Interviewer: What is the target?

Designer: A DUF302 domain-containing protein from Acidithiobacillus, possibly just one domain of it. The binder is a nanobody.

Interviewer: And the site?

Designer: It combines helices, strands and loops, with many aromatic and aliphatic side chains. Every structure and binding change discussed here is computed, and none is confirmed by measurement.

Interviewer: The target sequence is MDNSLLAGLFHWYSPYDVAQTARQLEDALKVQGFTIFTHFDHSRAAQEVGYQMLPTEVLVFGNPKGGTPLMLAAPTLAIDLPSKILIRQDKNLTVEVFFNRRALK

The starting nanobody is QVQLQESGGGLVQAGGSLRLSCAASGRISSIIVMGWYRQAPGKERELVATIFAGGNTYYADSVRGRFTIARDNAKNTVYLQMNSLNPEDTAVYYCNALFIDYSGGRPDDYWGQGTQVTVSS

The predicted pose of the binder on its target:
Amino acid sequence: MDNSLLAGLFHWYSPYDVAQTARQLEDALKVQGFTIFTHFDHSRAAQEVGYQMLPTEVLVFGNPKGGTPLMLAAPTLAIDLPSKILIRQDKNLTVEVFFNRRALK
Amino acid sequence: QVQLQESGGGLVQAGGSLRLSCAASGRISSIIVMGWYRQAPGKERELVATIFAGGNTYYADSVRGRFTIARDNAKNTVYLQMNSLNPEDTAVYYCNALFIDYSGGRPDDYWGQGTQVTVSS
Repeated sequence: MDNSLLAGLFHWYSPYDVAQTARQLEDALKVQGFTIFTHFDHSRAAQEVGYQMLPTEVLVFGNPKGGTPLMLAAPTLAIDLPSKILIRQDKNLTVEVFFNRRALK
Repeated sequence: QVQLQESGGGLVQAGGSLRLSCAASGRISSIIVMGWYRQAPGKERELVATIFAGGNTYYADSVRGRFTIARDNAKNTVYLQMNSLNPEDTAVYYCNALFIDYSGGRPDDYWGQGTQVTVSS
């Protein structure tokens, strides 16, 4: 199994907290023509099952016009689509945003 | 390829103003966030200002009220108006842009080469 996908993660520091960072990214993606398919709040989910977790959210977004040709050319890419952005707070209270810097194609 | 080209740096006396420009060129893609960073000698690169495609802006505390970031979406260009400059603003200023390519939805970022701003006392 090639883990080059994980090795290609890019991160960016946000000056906002996790929730506000997620809202600003959602608005920016929508303005640029992307659809936000769903939003995961992992820290809330963790709390519901008895764990404490620093704020951690994932945005799932995409555009089938861009993603479909990629999957036709490389069908296994479907496991990596639609695209995802991770927004999390680390132990130093720094808010980080991670994306895949590259796809298989 | 995408390239970012900064311009507008230079030498200025304290209290003066400069306007930096950052133009994106090459293959067209959607810009999600653009911003300016700076790095003074012996210091880490620090965020100065950002602008999201939705219009929201952020400013570091050290420049709030003195610097203004603006974006011309039609030209894929961002500007940094820097007023009331002081010697502590001396640094190389770098433009950064986060892009998401419509063809694949893949995020990436790009950096300019940097432009020197020097503020004399």

How do the trials work?

Designer: Each swaps nanobody residues in the parent sequence, the best design so far, and is compared with it. The contact partners we name belong to the target. Numbering runs sequentially along each chain, not by an antibody scheme.

Interviewer: Take Y58N+I100G+D109H. In CDR2, Tyr58 rests on the target's Pro15 and Tyr16; in CDR3, Ile100 meets Phe34 and Phe61, and Asp109 meets Phe10. Upgrade or downgrade?

Designer: A predicted downgrade, with no reliable placement on the target. Shrinking Tyr58 and Ile100 probably gives up hydrophobic contact, though the swaps can't be judged separately.

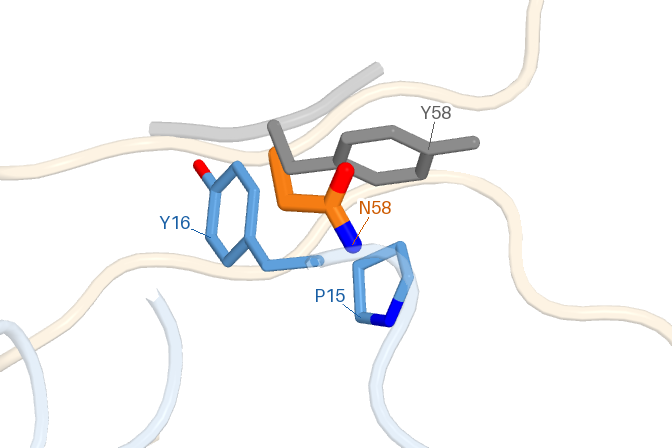
Y58N overlaid on the parent pose near target Pro15 and Tyr16, with the old side chain gray, the new one orange and target residues blue. Here and below, any dashes link polar atoms that lie close in one sampled model; the text follows the consensus of the predictions, so the two can differ.

Interviewer: F52T+A53L+G54I is all CDR2. Phe52 lies against Tyr16, Gln24 and Leu25, Ala53 against Ala28 and Gln32, and Gly54 grazes Ala28 and Val31. What is the net effect?

Designer: A large predicted loss, and the binding mode is uncertain. Losing the ring while adding bulk beside it may spoil the fit against the target helix.

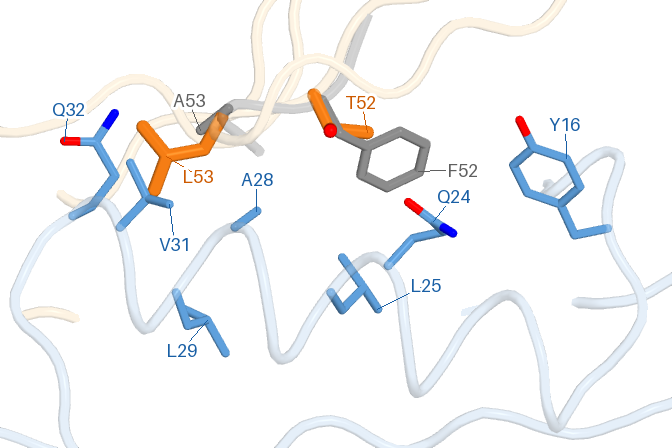
F52T and A53L overlaid on the parent pose near target Tyr16, Gln24, Ala28 and Gln32.

Interviewer: In G54R+Y102S+R106G, Gly54 changes again. In CDR3, Tyr102 hydrogen-bonds to the Gln32 backbone and touches Phe34, while Arg106 skims Asn100, Arg101 and Arg102. Does this favor binding?

Designer: It strongly disfavors predicted binding. No trustworthy complex emerges, but serine seems too short to replace the tyrosine's contacts.

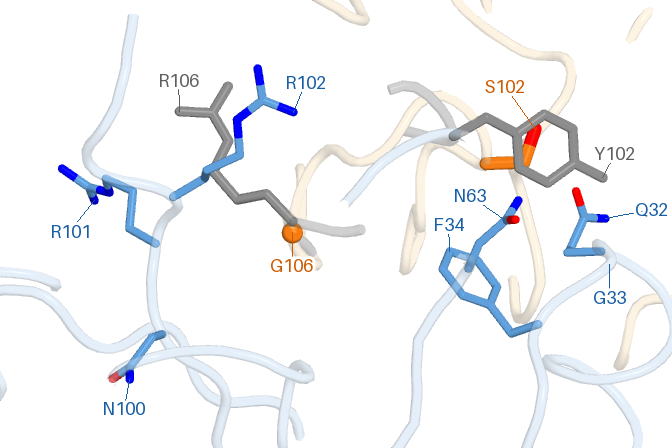
Y102S and R106G near target Gln32, Phe34, Arg101 and Arg102.

Interviewer: A53K+S103Y replaces the alanine facing Ala28 and Gln32, and a CDR3 serine that brushes Gly66, Gly67 and Leu70. Enhancing, neutral or detrimental?

Designer: Highly detrimental in the prediction, with no dependable pose. Both swaps add bulk, and lysine may be too long for the space beside the helix.

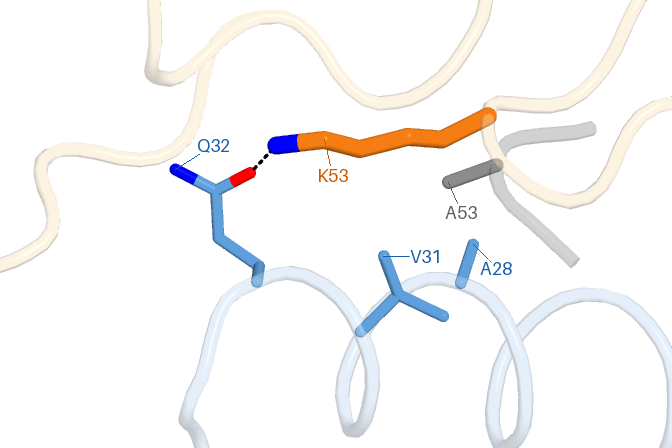
A53K near target Ala28, Val31 and Gln32.

Interviewer: L98F+G105A+R106A alters CDR3. Leu98 contacts Phe10, Trp12 and Phe99; Gly105 just reaches Phe61 and Ser83; Arg106 skims the loop at Arg101. Is affinity gained or lost?

Designer: Neither; predicted affinity is about the same. Ala105 meets the target's Leu104 and Ala106 its Phe99, but Phe98 keeps only Phe10. Tyr102 loses its hydrogen bond and Phe34 contact, and framework Leu47 leaves Pro15. Gains and losses may cancel.

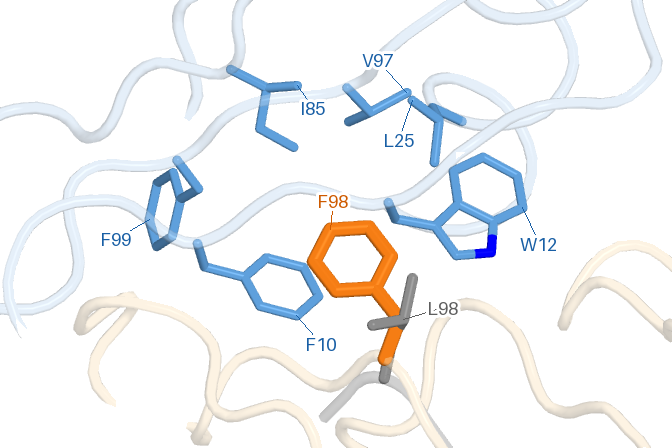
L98F near target Phe10, Trp12 and Phe99.

Interviewer: F52Y+Y58K changes the CDR2 rings that both touch the target's Tyr16. Gain, loss or neutral?

Designer: A predicted loss, without a credible pose. Lysine lacks a flat face for Pro15 and Tyr16, and the added hydroxyl at 52 may fit poorly.

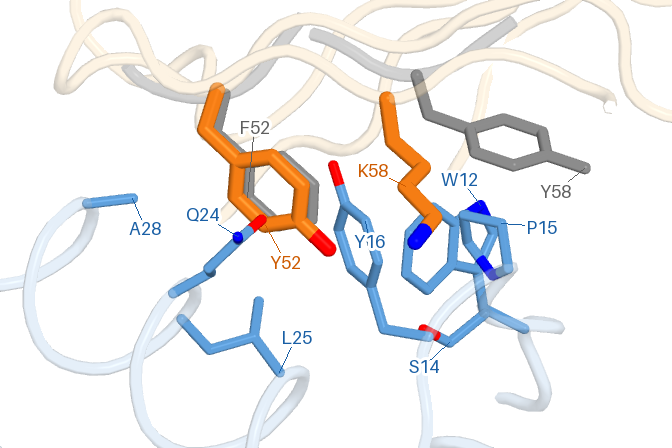
F52Y and Y58K near target Pro15, Tyr16, Gln24 and Leu25.

Interviewer: F52A+N56D+I100F replaces that same Phe52, the CDR2 asparagine hydrogen-bonded to Gln24, and the isoleucine against Phe34 and Phe61. Upgrade or downgrade?

Designer: A steep predicted downgrade. The placement is unreliable, so I can only suggest a gap at 52, a lost hydrogen-bond donor at 56 or crowding at 100.

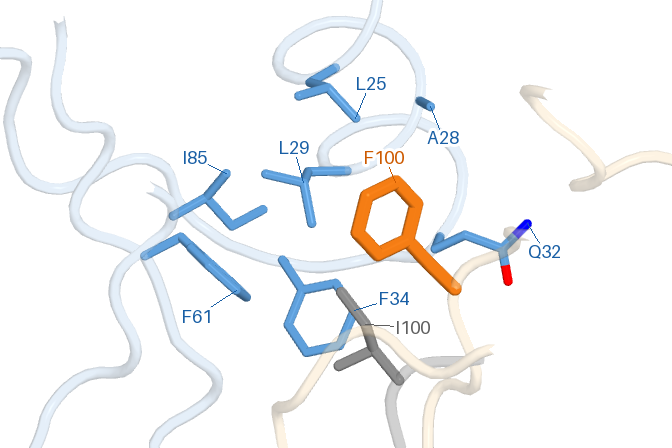
I100F near target Leu29, Phe34 and Phe61.

Interviewer: In T50F+G54H, Thr50 of CDR2 has no lasting target contact, and Gly54 only grazes Ala28 and Val31. What is the net effect?

Designer: A net gain in predicted binding, so this becomes the parent sequence. Phe50 settles against Trp12, Pro15 and Tyr16. His54 lies along Gln24, Asp27, Ala28 and Val31, hydrogen-bonding to Gln24 and the Ala28 backbone. Leu47 loses Pro15 and Phe52 loses Leu25, but filling underused positions apparently outweighs that. Either swap could be responsible, or both.

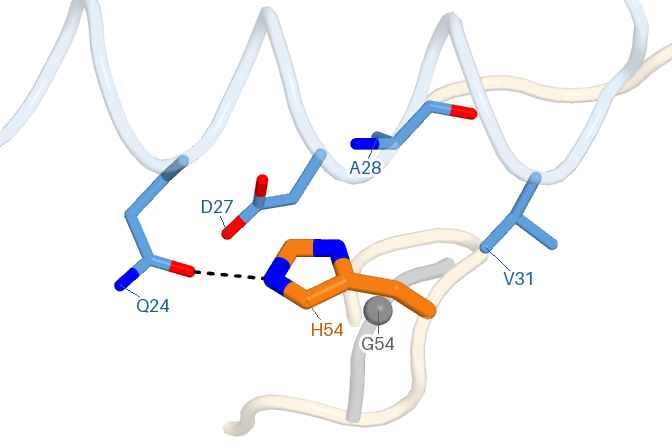
G54H near target Gln24, Asp27, Ala28 and Val31.

Interviewer: Consider F52Y+D108T. Phe52 now touches Trp12, Tyr16, Gln24 and Ala28, and Asp108 in CDR3 forms a salt bridge with Arg101. Does this favor binding?

Designer: It disfavors predicted binding. Tyr52 keeps those partners except Trp12, and Thr108 merely brushes Phe10, although Leu47 regains Pro15. The missing salt bridge is a plausible cause, as is the reduced aromatic contact.

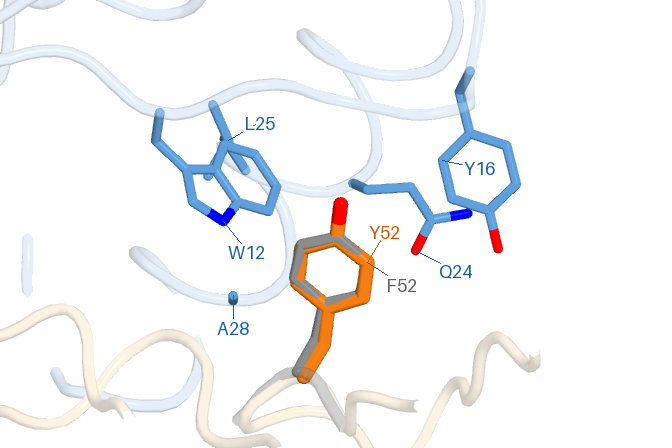
F52Y near target Trp12, Tyr16, Gln24 and Ala28.

Interviewer: For A53V+L98P+Y102W, Ala53 still faces Ala28 and Gln32, Leu98 contacts Phe10 and Phe99, and Tyr102 now lightly touches Phe34, Asn63 and Gly66. How would you classify it?

Designer: Severely detrimental to predicted affinity, with no convincing complex. Proline could distort the base of CDR3, and branched valine could crowd the helix.

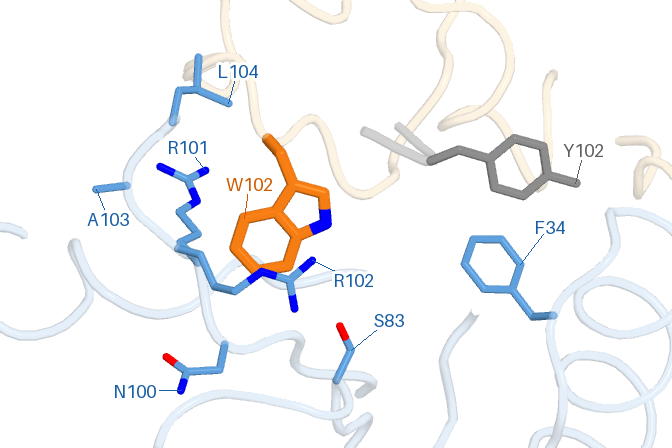
Y102W overlaid on the parent pose near target Phe34, Ser83 and Arg102.

Interviewer: N56H+G104S replaces the asparagine bonded to Gln24 and a CDR3 glycine that skims Leu70 and Arg102. Is affinity gained or lost?

Designer: Neither, by the prediction. His56 still touches Gln24 but hydrogen-bonds to Tyr16, Ser104 grazes Leu81, and Asp109 gains a salt bridge with Arg101. This looks like an exchange of comparable polar contacts, and the parent sequence stays.

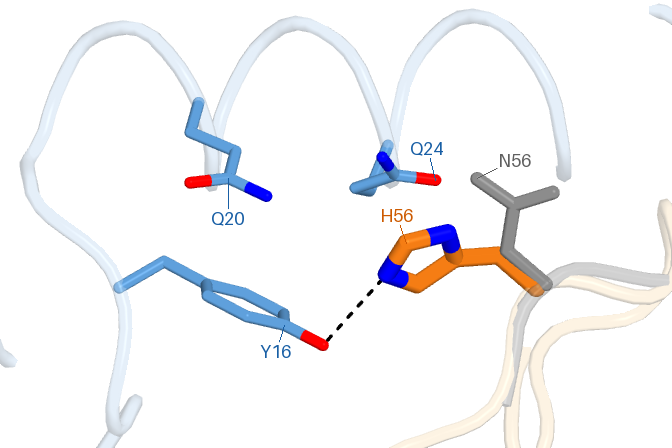
N56H near target Tyr16, Gln20 and Gln24.

Interviewer: G105L+R106D+P107M rewrites a CDR3 stretch. Gly105 hardly reaches the target's Arg102, Arg106 leans on its Leu104, and Pro107 on its Phe99. Gain, loss or neutral?

Designer: A large predicted gain, and all three swaps carry forward. Leu105 meets the target's Leu81 and Leu104, Asp106 forms a salt bridge with its Lys105, and Met107 spans Phe10, Ile85 and Phe99. Elsewhere, Leu47 regains Pro15, Asn56 switches its hydrogen bond to Tyr16, Leu98 trades Phe99 for Trp12, and Phe52 leaves Trp12. The loop probably benefits from covering more hydrophobic surface while offering an acid to a basic segment.

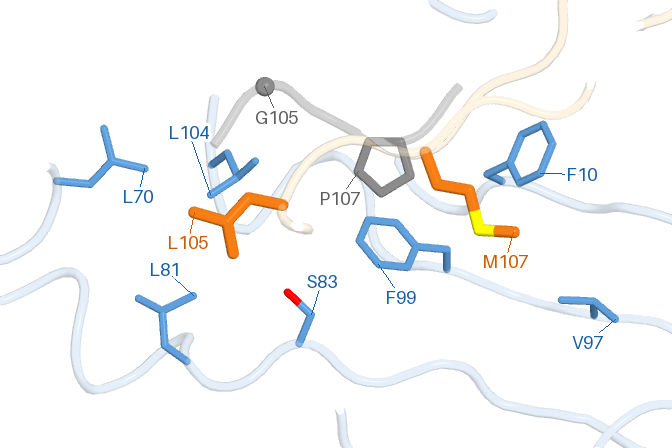
P107M and G105L near target Phe10, Leu81, Phe99 and Leu104.

Interviewer: In I32M+F50N+M107L, Ile32 of CDR1 sits loosely by Leu25, Ala28, Leu29 and Gln32. Phe50 covers Trp12, Pro15 and Tyr16, and Met107 covers Phe10, Ile85 and Phe99. Upgrade or downgrade?

Designer: A predicted downgrade. Met32 rests on Ala28 and Leu29, and Leu107 keeps methionine's partners, but Asn50 scarcely reaches Trp12 and Pro15. Phe52 also loses Ala28. Removing the ring at 50 seems the likeliest cause.

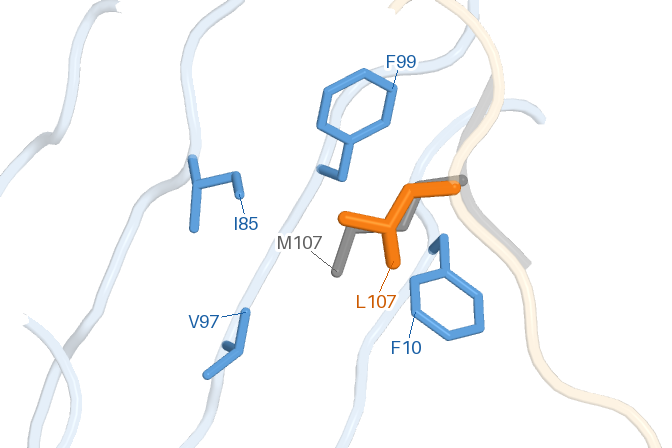
M107L near target Phe10, Ile85 and Phe99.

Interviewer: I32E+A53F+D109I changes Ile32 and Ala53, both near the target's Ala28 and Gln32, plus Asp109 against Phe10. What is the net effect?

Designer: A heavy predicted loss, with no well-defined pose. Glutamate would put a charge near leucines, and phenylalanine may overfill position 53.

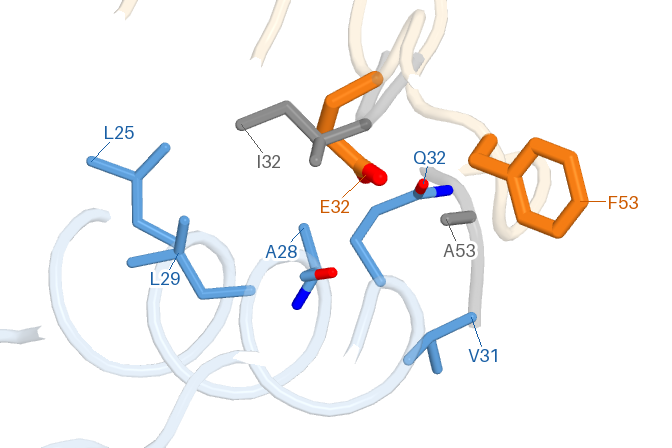
I32E and A53F near target Leu25, Ala28, Leu29 and Gln32.

Interviewer: S29R+V33K alters CDR1, where Ser29 brushes Gln32 and Val33 touches Trp12. Does it favor or disfavor binding?

Designer: It does neither in the prediction. Arg29 finds no steady partner, while Lys33 still lies against Trp12, perhaps through its hydrocarbon stem. Phe50 loses Trp12, Phe52 loses Ala28, and Asn56 bonds to Gln24 instead of Tyr16, apparently at little cost. Neither swap is kept.

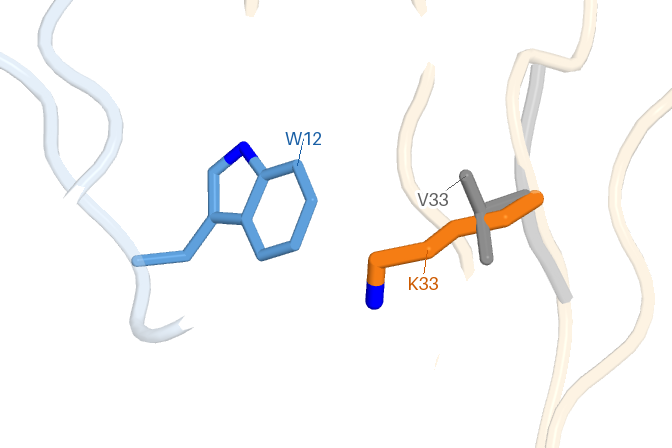
V33K near target Trp12.

Interviewer: A53F+M107I replaces the alanine against Ala28 and Gln32 and the methionine across Phe10, Ile85 and Phe99. Enhancing, neutral or detrimental?

Designer: Strongly detrimental to predicted affinity. Phe53 touches Val31 and Gln32 but not Ala28, and Ile107 keeps only Phe99. Val33 and Leu98 lose Trp12, though Phe52 picks it up. A bulky 53 may displace the nanobody, and isoleucine, branched near the backbone, may lack methionine's reach.

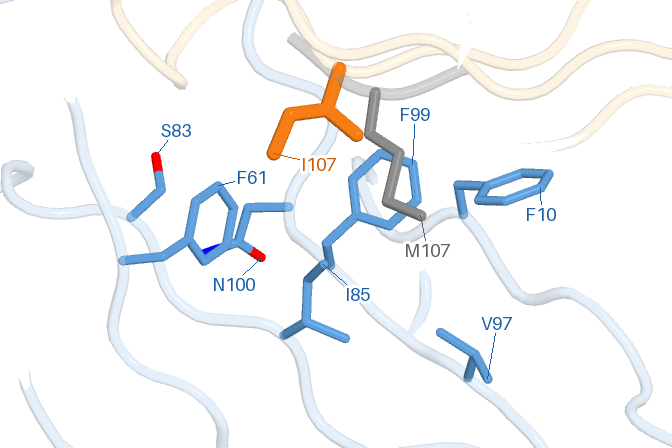
M107I near target Phe10, Ile85 and Phe99.

Interviewer: In I31M+F52Q+G104T, Ile31 of CDR1 and Gly104 make backbone hydrogen bonds to Gln32 and Ser83 respectively. Phe52 lies on Tyr16, Gln24 and Ala28. Is affinity gained or lost?

Designer: Predicted affinity falls sharply, and the pose is unresolved. Glutamine gives up the aromatic face, and threonine may restrict a turn that glycine makes easily.

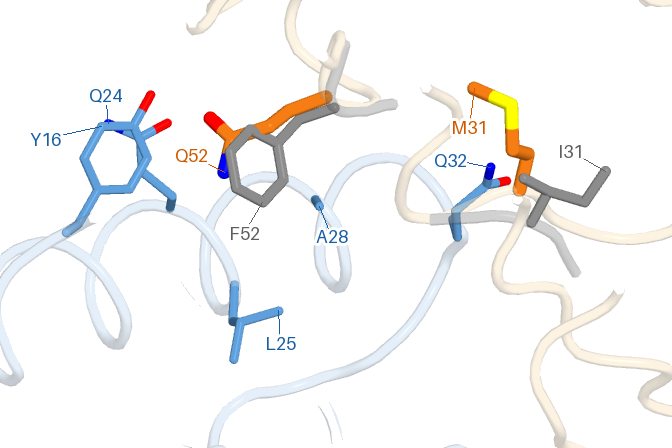
F52Q and I31M overlaid on the parent pose near target Tyr16, Gln24, Ala28 and Gln32.

Interviewer: I31N+S103V changes Ile31, with its backbone bond to Gln32, and Ser103, now against Gly66. Gain, loss or neutral?

Designer: A predicted gain, and both swaps are kept. Asn31 preserves the backbone bond, while Val103 touches Leu70 as well as Gly66. Ser30 meets Gln32, and Leu105 adds a backbone-to-backbone hydrogen bond with Arg102, though Phe52 loses Tyr16 and Leu98 loses Trp12. Valine may help seat CDR3, but its effect isn't separated from the asparagine's.

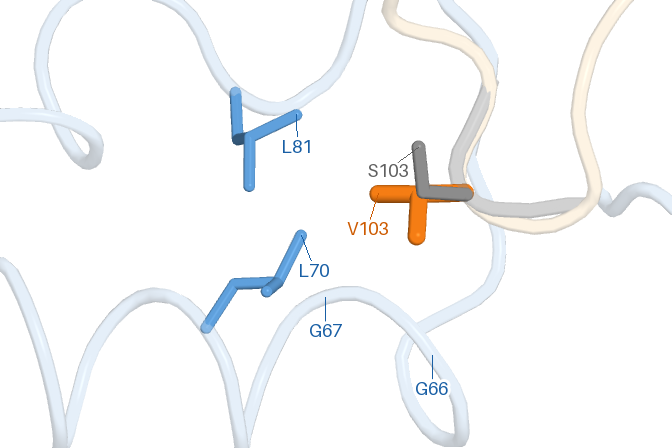
S103V near target Gly66, Gly67, Leu70 and Leu81.

Interviewer: Which design is best overall?

Designer: That one, carrying I31N+T50F+G54H+S103V+G105L+R106D+P107M. It is predicted to bind far better than the start, with a confidently modelled interface.

Its sequence is QVQLQESGGGLVQAGGSLRLSCAASGRISSNIVMGWYRQAPGKERELVAFIFAHGNTYYADSVRGRFTIARDNAKNTVYLQMNSLNPEDTAVYYCNALFIDYVGLDMDDYWGQGTQVTVSS

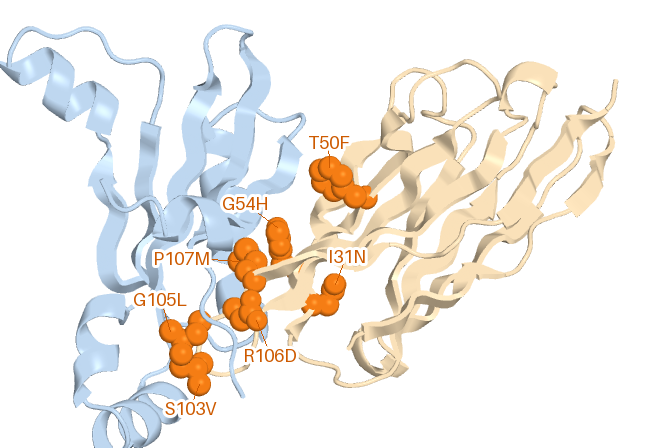
The final complex, with the target pale blue, the nanobody pale orange and side chains that differ from the start as orange spheres.

Interviewer: So what does this target want from a binder?

Designer: Every trial combines swaps, so single-position preferences are inferences. In CDR2, the predictions favor aromatic rings at 50 and 58 over the target's Pro15 and Tyr16, and Phe52 and a small Ala53 against its helix. Histidine at 54 both packs and hydrogen-bonds there, and 56 suits a neutral hydrogen-bonding side chain.

In CDR3, they favor hydrophobic side chains: Ile100 against Phe34 and Phe61, Val103 against Leu70, Leu105 against Leu81 and Leu104, and a long, flexible Met107 across Phe10, Ile85 and Phe99. Gly104 bonds through its backbone to Ser83. Aspartates at 106 and 108 suit the target's basic segment, both pairing with Arg101 in the final model.

They argue against enlarging Ala53 or replacing Phe52, since every variant doing either is predicted to bind less well. Stripping the rings from 50 or 58, or the charge from 108, also looks unfavorable.